# Side-chain changes in a minibinder against an actinomycete methyltransferase

Our target was a methyltransferase family protein from Actinomycetes, possibly a single domain of it: MTEGTGRTTVPNGPNAWDGNDYQRHFDALAASGVDVHGEADFVRSYSPANVLDAGCGTGRVAIELARHGIEVYGTDLDSSMLATARQLAPEIRWTQANLAELNLGRTFDVVVMAGNVPLFTPVGTQEALVAGVARHVRPGGRLIAGFSLDRGYRITDYDAHAAAAGLTLTDRFATWERATFTDGDYAVSVHTR

Our starting binder had 63 residues: SFKYGGITMNVEQLEKLLEILAKEDGVSDEDAEELFQYLVEESDDGIIDADDVFEEFEKLLNR

This is the structural model for those sequences.
Amino acid sequence: MTEGTGRTTVPNGPNAWDGNDYQRHFDALAASGVDVHGEADFVRSYSPANVLDAGCGTGRVAIELARHGIEVYGTDLDSSMLATARQLAPEIRWTQANLAELNLGRTFDVVVMAGNVPLFTPVGTQEALVAGVARHVRPGGRLIAGFSLDRGYRITDYDAHAAAAGLTLTDRFATWERATFTDGDYAVSVHTR
Amino acid sequence: SFKYGGITMNVEQLEKLLEILAKEDGVSDEDAEELFQYLVEESDDGIIDADDVFEEFEKLLNR
């Protein structure tokens, strides 16, 4: 088990995911007037007919996209997150899977990784994760990801991994609200197949 | 420190959030007010990070 930033595994202990508590916290944020849908709004700006929410957690992004009539699949490795997602939206297709090995047998207009997803895989496994999700981007489709740049996965490595998977960087922003990217510590990147 | 994706809130939203959480988890009005004041004082110009709120609230629940 690795301790410190950029953790390579998710062991038992205080950092274990609890989908019900995680979802309850987002419900409380929304009830207090905090906007919790920036990622879904960003994805919707591309007018996709279908979306894969890769690393979906309890389904916050997937469920909001589905509420707007978009066909959505959600996938996550964490069974507690998916148990909550299934309770919240049983009509959405939820798949437990490792993204590096993912094979849904179809492609999507947009594949989105919203929530630092590449940072939750062991160091040295990011290229396989990116290849796995990229295989699900249809020709002319997009891979969209937002993650912190100060946690050891360099944006230039991400771009190289996406390029190796056949994608081209077309846009980069500092936030899910499309703030101009400069030299900050967070990026939302759009790669196109 | 990044479970909530850098979601932030203003002081009015923080007050309402802490009211909701305190009611849900049975925290006294006095303890919720102390946490509110602490988070506002530690904030960057009245901008509060959701990760900080939930970290401190969990500490409060565990004491």
């Amino acid at each position: 088990m690795t301790e410190g930033t950029g953790r390579t595994t998710v062991p038992n202990g205080p950092n274990a995911w609890d989908g019900n508590d995680y979802q309850r916290h987002f419900d409380a944020l929304a009830a207090s007037g905090v906007d919790v849908h920036g990622e879904a709004d960003f994805v919707r700006s591309y007018s996709p007919a279908n979306v894969l929410d890769a690393g979906c957690g309890t389904g916050r992004v997937a469920i909001e996209l589905a509420r707007h009539g978009i066909e959505v699949y959600g996938t996550d490795l964490d069974s507690s997150m998916l148990a909550t997602a299934r309770q919240l939206a049983p009509e959405i297709r939820w798949t437990q899977a490792n993204l590096a090995e993912l094979n849904l047998g179809r492609t999507f207009d947009v594949v989105v990784m919203a929530g630092n997803v590449p940072l939750f895989t062991p160091v040295g496994t990011q290229e396989a994760l990116v290849a796995g999700v990229a295989r699900h981007v249809r020709p002319g489709g997009r891979l969209i990801a937002g993650f912190s740049l100060d946690r050891g996965y360099r944006i230039t490595d991400y771009d190289a991994h996406a390029a190796a998977a056949g994608l081209t960087l077309t846009d980069r922003f500092a936030t899910w609200e499309r703030a101009t990217f400069t030299d900050g510590d967070y990026a939302v990147s759009v790669h196109t197949r | 420190s990044f479970k909530y994706g850098g979601i932030t809130m203003n002081v009015e939203q923080l007050e309402k959030l802490l009211e909701i959480l305190a009611k849900e988890d049975g925290v006294s009005d006095e303890d919720a007010e102390e946490l509110f004041q602490y988070l506002v004082e530690e904030s960057d110009d009245g901008i509060i990070d959701a990760d900080d709120v939930f970290e401190e609230f969990e500490k409060l629940l565990n004491r």

The site centred on a target helix carrying Tyr22, Arg24, His25, Phe26, Ala28, Leu29 and Ser32. Beyond it lay a loop at Gly33 and Val34, and nearby were Asn116, Phe120, Ser148, Arg151 and Tyr186.

All structures and outcomes here were computed, so they describe predicted interface quality that no experiment has checked. Each step compared one binder mutation with the baseline, the best design up to that point.

## 1. Leu17→Ser

We began in the binder's first helix, where Leu17 rested against target Ala28 and Leu29. With serine there, the modelled interface deteriorated, and leucine stayed. Ser17 hydrogen-bonded to target Ser32, while binder Met9 and Leu21 took up contact with target Leu29 and Ala28, respectively. These gains probably could not replace leucine's cover of a nonpolar patch.

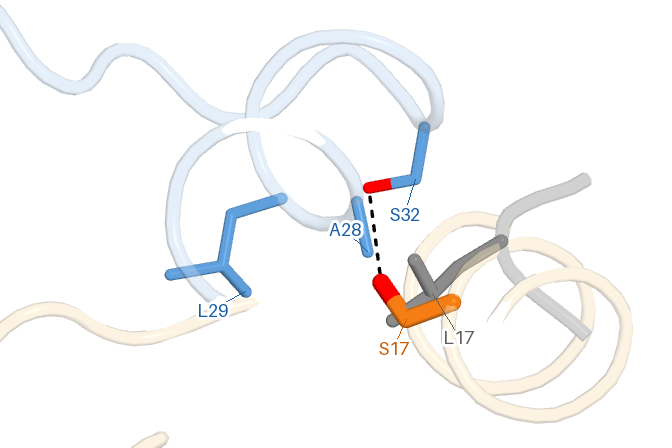
Leu17→Ser beside target Ala28, Leu29 and Ser32, with the old side chain gray, the new one orange and target residues blue. The close-ups each come from a single predicted structure, whose polar contacts are dashed; the text counts only contacts that most of the models share.

## 2. Phe2→His

Phe2, in a binder loop, lay against target Phe120 and Arg151. Histidine was predicted to be tolerated, but without a gain it was not kept. His2 formed a hydrogen bond to target Ser148 and, through its backbone, another to Asn116. Polar contacts may have roughly repaid the lost packing.

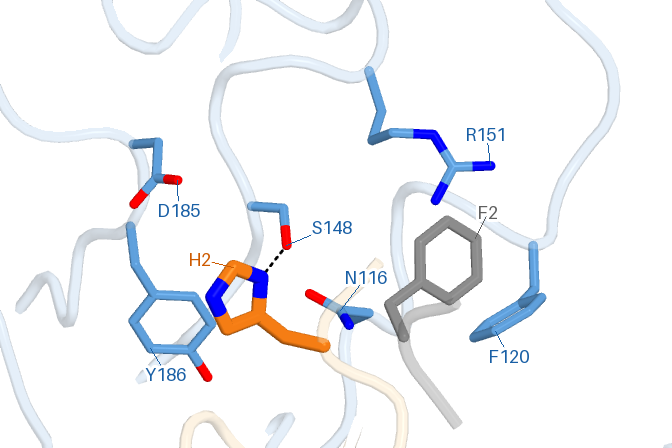
Phe2→His with target Asn116, Phe120, Ser148 and Arg151.

## 3. Leu21→Tyr

In the first helix, binder Leu21 only grazed target Arg24 and Ala28. The predicted effect of tyrosine was neutral, and the baseline stood. Tyr21 touched target His25 and hydrogen-bonded to it, while binder Tyr4 switched its own bond from His25 to the backbone of target Tyr22. Binder Ile20 also left target Ala28, so contacts seemed mostly to have been traded.

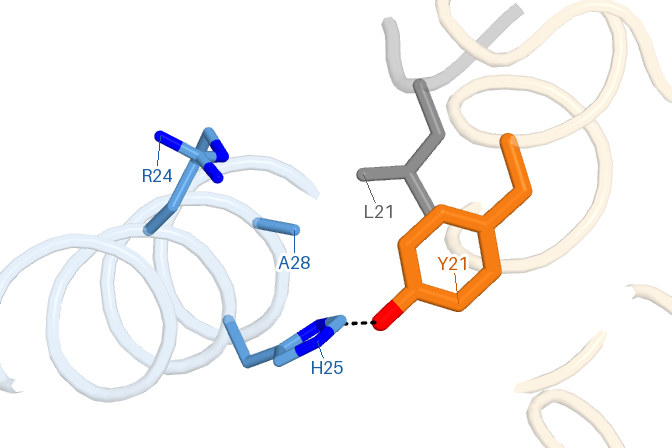
Leu21→Tyr near target Arg24, His25 and Ala28.

## 4. Phe2→Arg

Next, arginine replaced the binder ring that met target Phe120 and Arg151. The mutation was predicted to be harmless, though it was not carried forward. The binder shifted, with Arg2 lying against target Tyr186 and its backbone hydrogen-bonding to Ser148. Apparently this loop had more than one comparable arrangement.

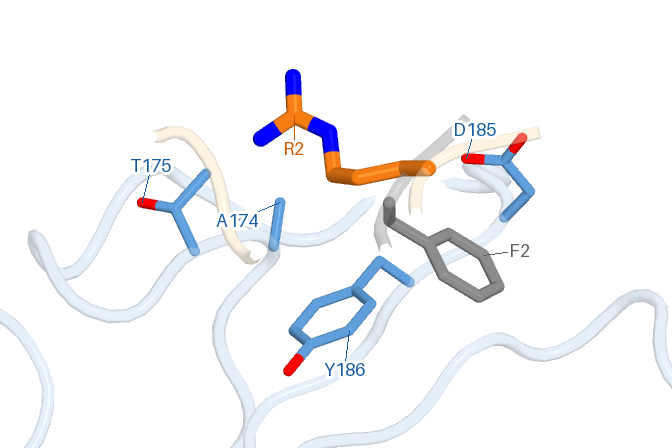
Phe2→Arg near target Asp185 and Tyr186, with the old binder overlaid on the new pose.

## 5. Phe54→Ala

From the binder's third helix, Phe54 pressed against target His25 and Leu29. Trimming it to alanine was predicted to be damaging, so phenylalanine remained. Ala54 made no lasting contact, the binder moved, and its Tyr4 exchanged packing against target His25 for Leu29. A methyl group was probably too short to span the gap that the ring had filled.

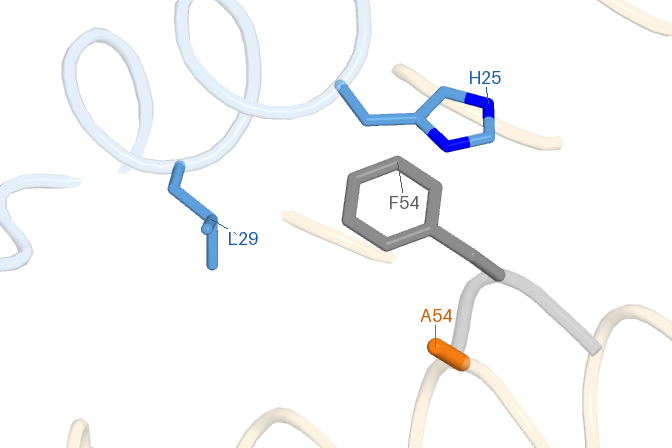
Phe54→Ala opposite target His25 and Leu29.

## 6. Gln13→Met

Binder Gln13, in the first helix, touched target Gly33 and Val34 and hydrogen-bonded to the Gly33 backbone. With methionine, the modelled interface deteriorated sharply, and the mutation was dropped. The binder could not be placed reliably, leaving its new contacts unknown. Methionine resembles glutamine in length but has no amide, which suggested that this polar group helped position the helix.

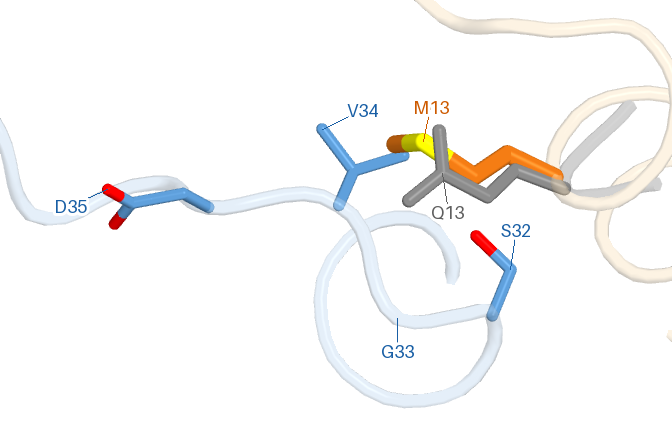
Gln13→Met near target Gly33 and Val34, with the variant overlaid on the earlier pose.

## 7. Ile20→Trp

Further along that helix, binder Ile20 covered target Ala28, Ala31 and Ser32. Tryptophan left the modelled interface about level, and the baseline was unchanged. Trp20 retained only the Ala28 contact, while the backbone of binder Leu17 gained a hydrogen bond to target Ser32. There seemed to be room for bulk here, but little reward for it.

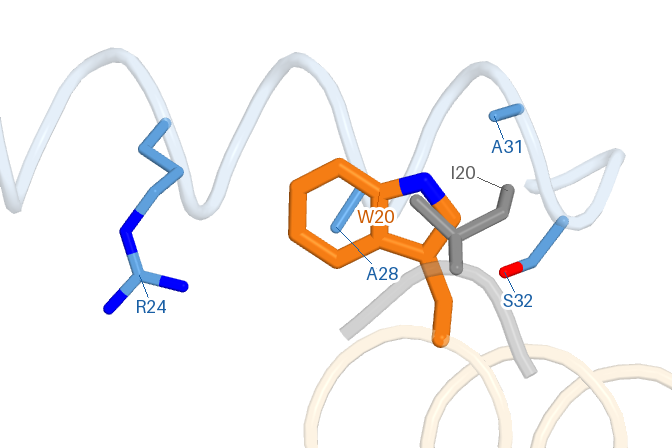
Ile20→Trp with target Arg24, Ala28, Ala31 and Ser32.

## 8. Phe2→Tyr

This step added a hydroxyl to binder Phe2, the neighbour of target Phe120 and Arg151. The modelled interface improved, and Tyr2 entered the baseline. In this model the tyrosine merely brushed target Thr8, while the backbone of binder Gly5 gained a hydrogen bond to target Tyr186. The loop may have settled differently, but tyrosine's own contacts did not explain the gain.

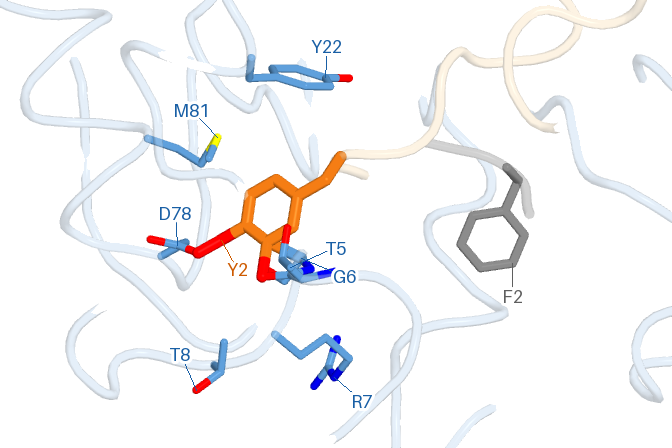
Phe2→Tyr near target Thr8 and Tyr22, with the old binder overlaid on the new pose.

## 9. Lys16→Arg

Binder Lys16 leaned on target Ser32 from the first helix. Arginine, which preserves the charge, was predicted to be tolerated but was not adopted. It kept that contact and added a hydrogen bond to the Ser32 backbone. However, the binder shifted, separating its Gly5 from target Tyr186 and its Glu58 from target Trp17, which perhaps cancelled any benefit.

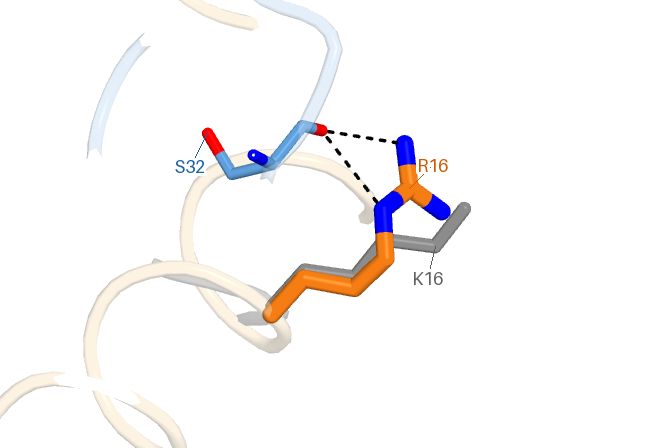
Lys16→Arg beside target Ser32.

## 10. Phe54→Arg

We returned to binder Phe54 and its target partners, His25 and Leu29. The predicted effect of arginine was strongly negative, and the baseline held. No dependable binding arrangement emerged. Taken with alanine, this suggested that the position needed nonpolar bulk, since a charged group is costly to bury against leucine.

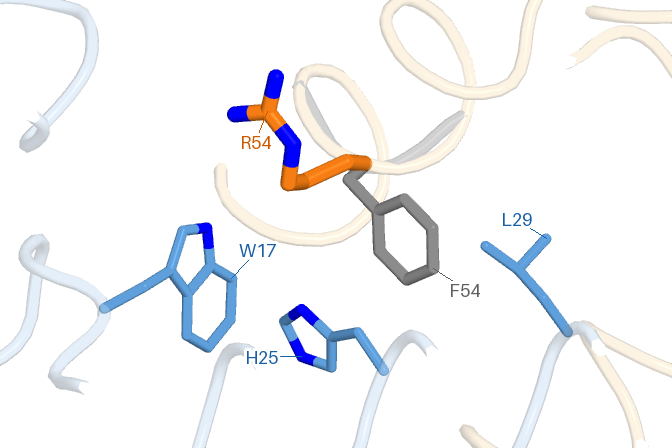
Phe54→Arg near target Trp17, His25 and Leu29, with the variant overlaid on the earlier pose.

## 11. Asp51→Glu

Also in the third helix, binder Asp51 made only glancing contact with target Asn116. Glutamate was predicted to be advantageous and joined Tyr2 in the baseline. Glu51 hydrogen-bonded to target Asn116 and Ser148 and formed a salt bridge with Arg151. The backbone of binder Leu17 also bonded to target Ser32. One extra methylene probably brought the same negative charge within reach of this polar cluster.

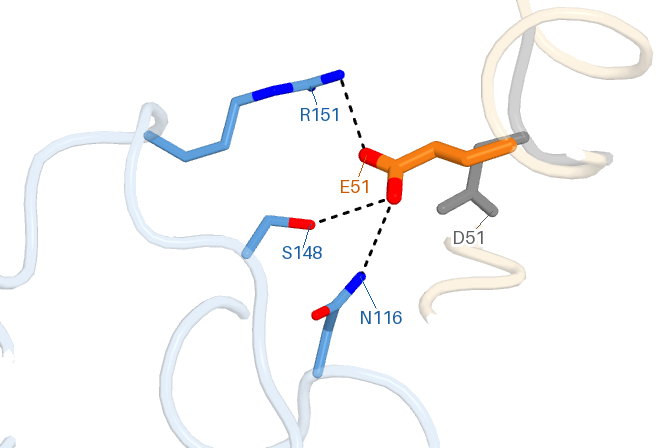
Asp51→Glu with target Asn116, Ser148 and Arg151.

## 12. Tyr4→Phe

The binder's loop residue Tyr4 nestled among target Tyr22, His25 and Phe26, with a hydrogen bond to His25. Removing its hydroxyl was predicted to be harmful, and tyrosine stayed. Phe4 kept all three neighbours and added target Trp17 and Leu29, but the bond was gone. Binder Tyr2 also left target Phe120, against which it now rested in the baseline. Wider packing apparently could not substitute for a bond that oriented the ring.

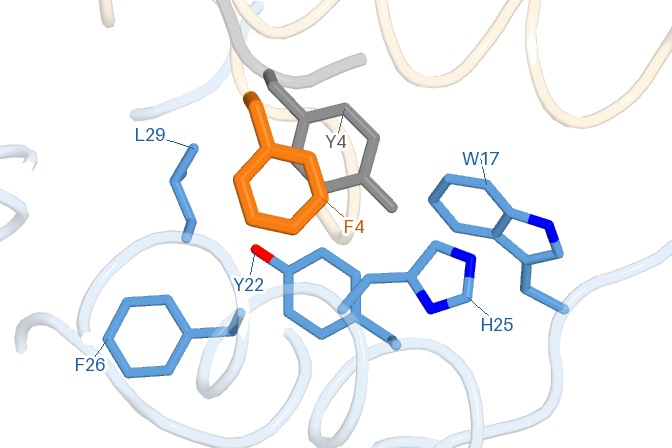
Tyr4→Phe among target Trp17, Tyr22, His25, Phe26 and Leu29.

## 13. Tyr4→Gln

Here an amide replaced the binder ring that met target Tyr22, His25 and Phe26. The modelled interface deteriorated greatly, leaving the baseline in place. Gln4 lost all three partners and instead touched and hydrogen-bonded to target Asp185, while binder Tyr2 lost target Phe120. A flexible polar chain probably offered those rings too little flat surface.

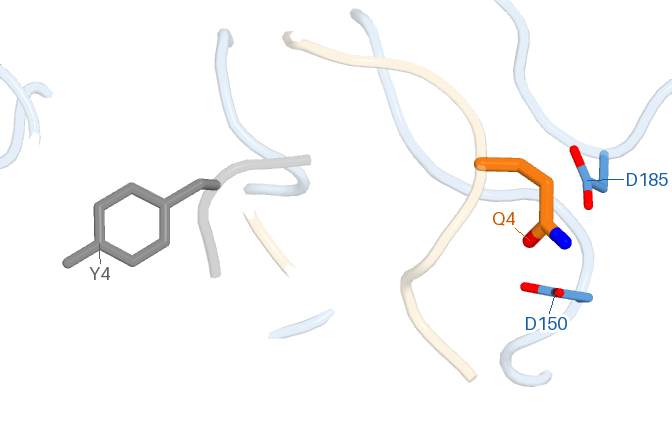
Tyr4→Gln near target Asp150 and Asp185, with the old binder overlaid on the new pose.

## 14. Leu17→Gln

By now binder Leu17 both covered target Ala28 and Leu29 and bonded through its backbone to Ser32. Glutamine was predicted to be very damaging and was not kept. Yet it retained the packing and hydrogen-bonded to target Ser32 and the Leu29 backbone, although binder Glu24 lost its packing against target Arg24. As with serine, new bonds may not have repaid the cost of pulling a polar group out of water onto a nonpolar patch.

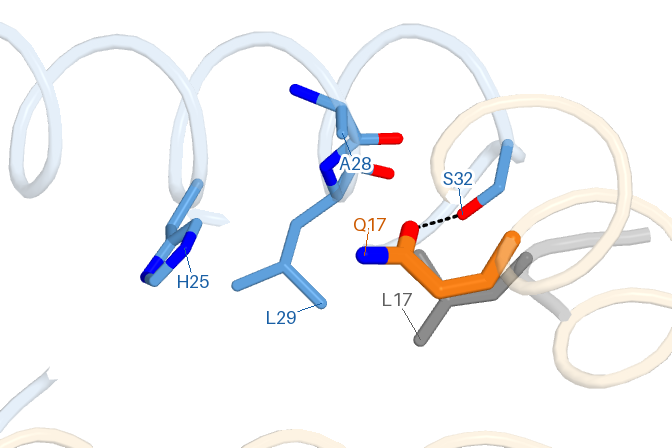
Leu17→Gln with target His25, Ala28, Leu29 and Ser32.

## 15. Tyr4→His

Histidine put a smaller ring where binder Tyr4 had engaged target Tyr22, His25 and Phe26. The predicted effect was negative, so Tyr4 remained. His4 still touched Tyr22 and Phe26 but neither packed against His25 nor bonded to it. Together, the substitutions here suggested that an aromatic ring mattered most, with tyrosine's hydroxyl completing the fit.

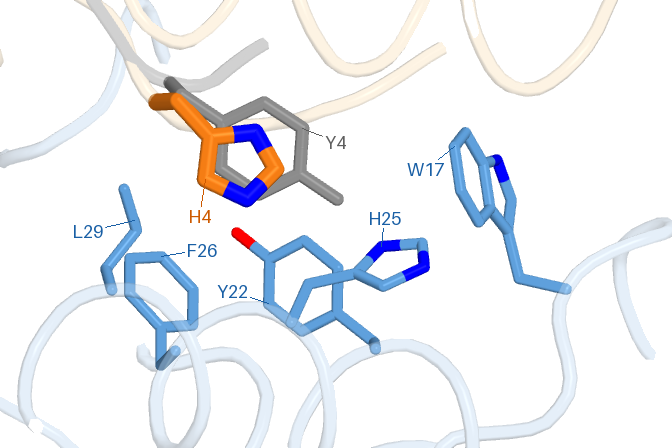
Tyr4→His among target Trp17, Tyr22, His25, Phe26 and Leu29.

## 16. Tyr2→Lys

In the baseline, binder Tyr2 lay against target Phe120. Lysine was predicted to be severely harmful and was discarded. Lys2 met target Tyr22 instead, binder Glu51 lost its bond to target Asn116, and binder Glu58 left target Trp17. Charge alone seemed an unlikely cause, since arginine had been tolerated in an earlier baseline. Lysine's lack of a flat group may have mattered.

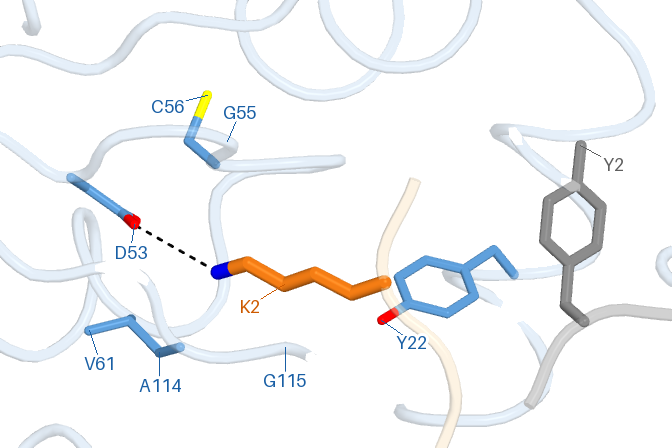
Tyr2→Lys near target Tyr22, Asp53 and Gly115, with the old binder overlaid on the new pose.

## 17. Gln13→Arg

Binder Gln13 still touched target Gly33 and Val34 and bonded to the Gly33 backbone. With arginine, the modelled interface deteriorated steeply, and glutamine was retained. Arg13 made those same contacts, so they did not explain the result. Elsewhere, some contacts were gained, but binder Leu17 lost its bond to target Ser32. Perhaps the longer, charged chain fitted less comfortably than a neutral amide.

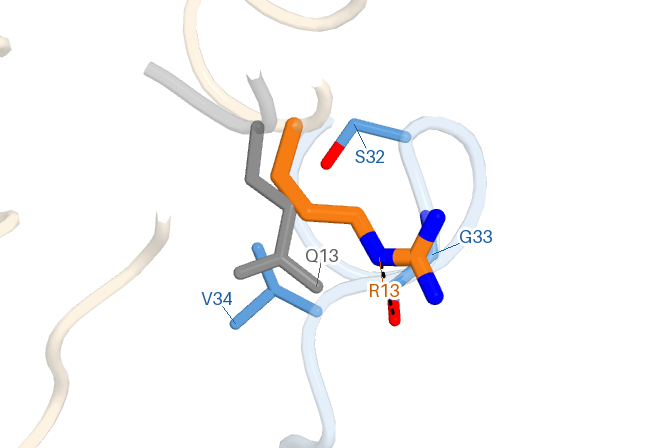
Gln13→Arg beside target Ser32, Gly33 and Val34.

## 18. Glu55→Ser

Binder Glu55, in the third helix, formed a salt bridge with target Arg151. Serine was predicted to be harmless, and with no gain the baseline stood. Ser55 had no persistent target contact. The bridge may have been dispensable because binder Glu51 already paired with the same arginine.

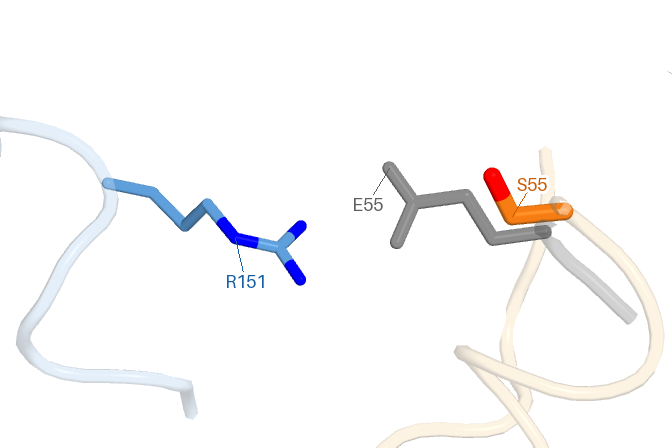
Glu55→Ser near target Arg151.

## What the predictions favored

The best design carried Phe2→Tyr and Asp51→Glu. Its interface was confidently modelled and was predicted to be much improved over the start.

Its sequence was: SYKYGGITMNVEQLEKLLEILAKEDGVSDEDAEELFQYLVEESDDGIIDAEDVFEEFEKLLNR

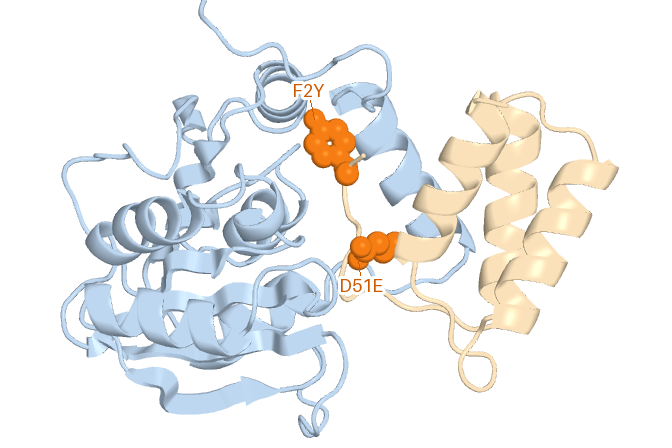
The whole final complex, with the target pale blue, the binder pale orange, and binder Tyr2 and Glu51 side chains as orange spheres.

So what did this target want? The predictions favored nonpolar cover for its helix, with binder Leu17 over target Ala28 and Leu29, and binder Phe54 over target His25 and Leu29. At binder position 4 they favored tyrosine, which supplied both a ring for the target's aromatic cluster and a hydrogen bond to His25.

Around that core, they favored glutamine's neutral amide at binder position 13, facing target Gly33, and glutamate's reach at binder position 51, facing target Asn116, Ser148 and Arg151. Tyrosine fared best at binder position 2, although its placement varied between models. Binder positions 16, 20, 21 and 55 each tolerated the one alternative tried.

The binder changes to avoid, by these predictions, were polar side chains at 17, small or charged ones at 54, methionine or arginine at 13, lysine at 2, and loss of the ring or hydroxyl at 4. Above all, the models favored side chains that matched the shape and polarity of the surface opposite them, even when an alternative made more hydrogen bonds.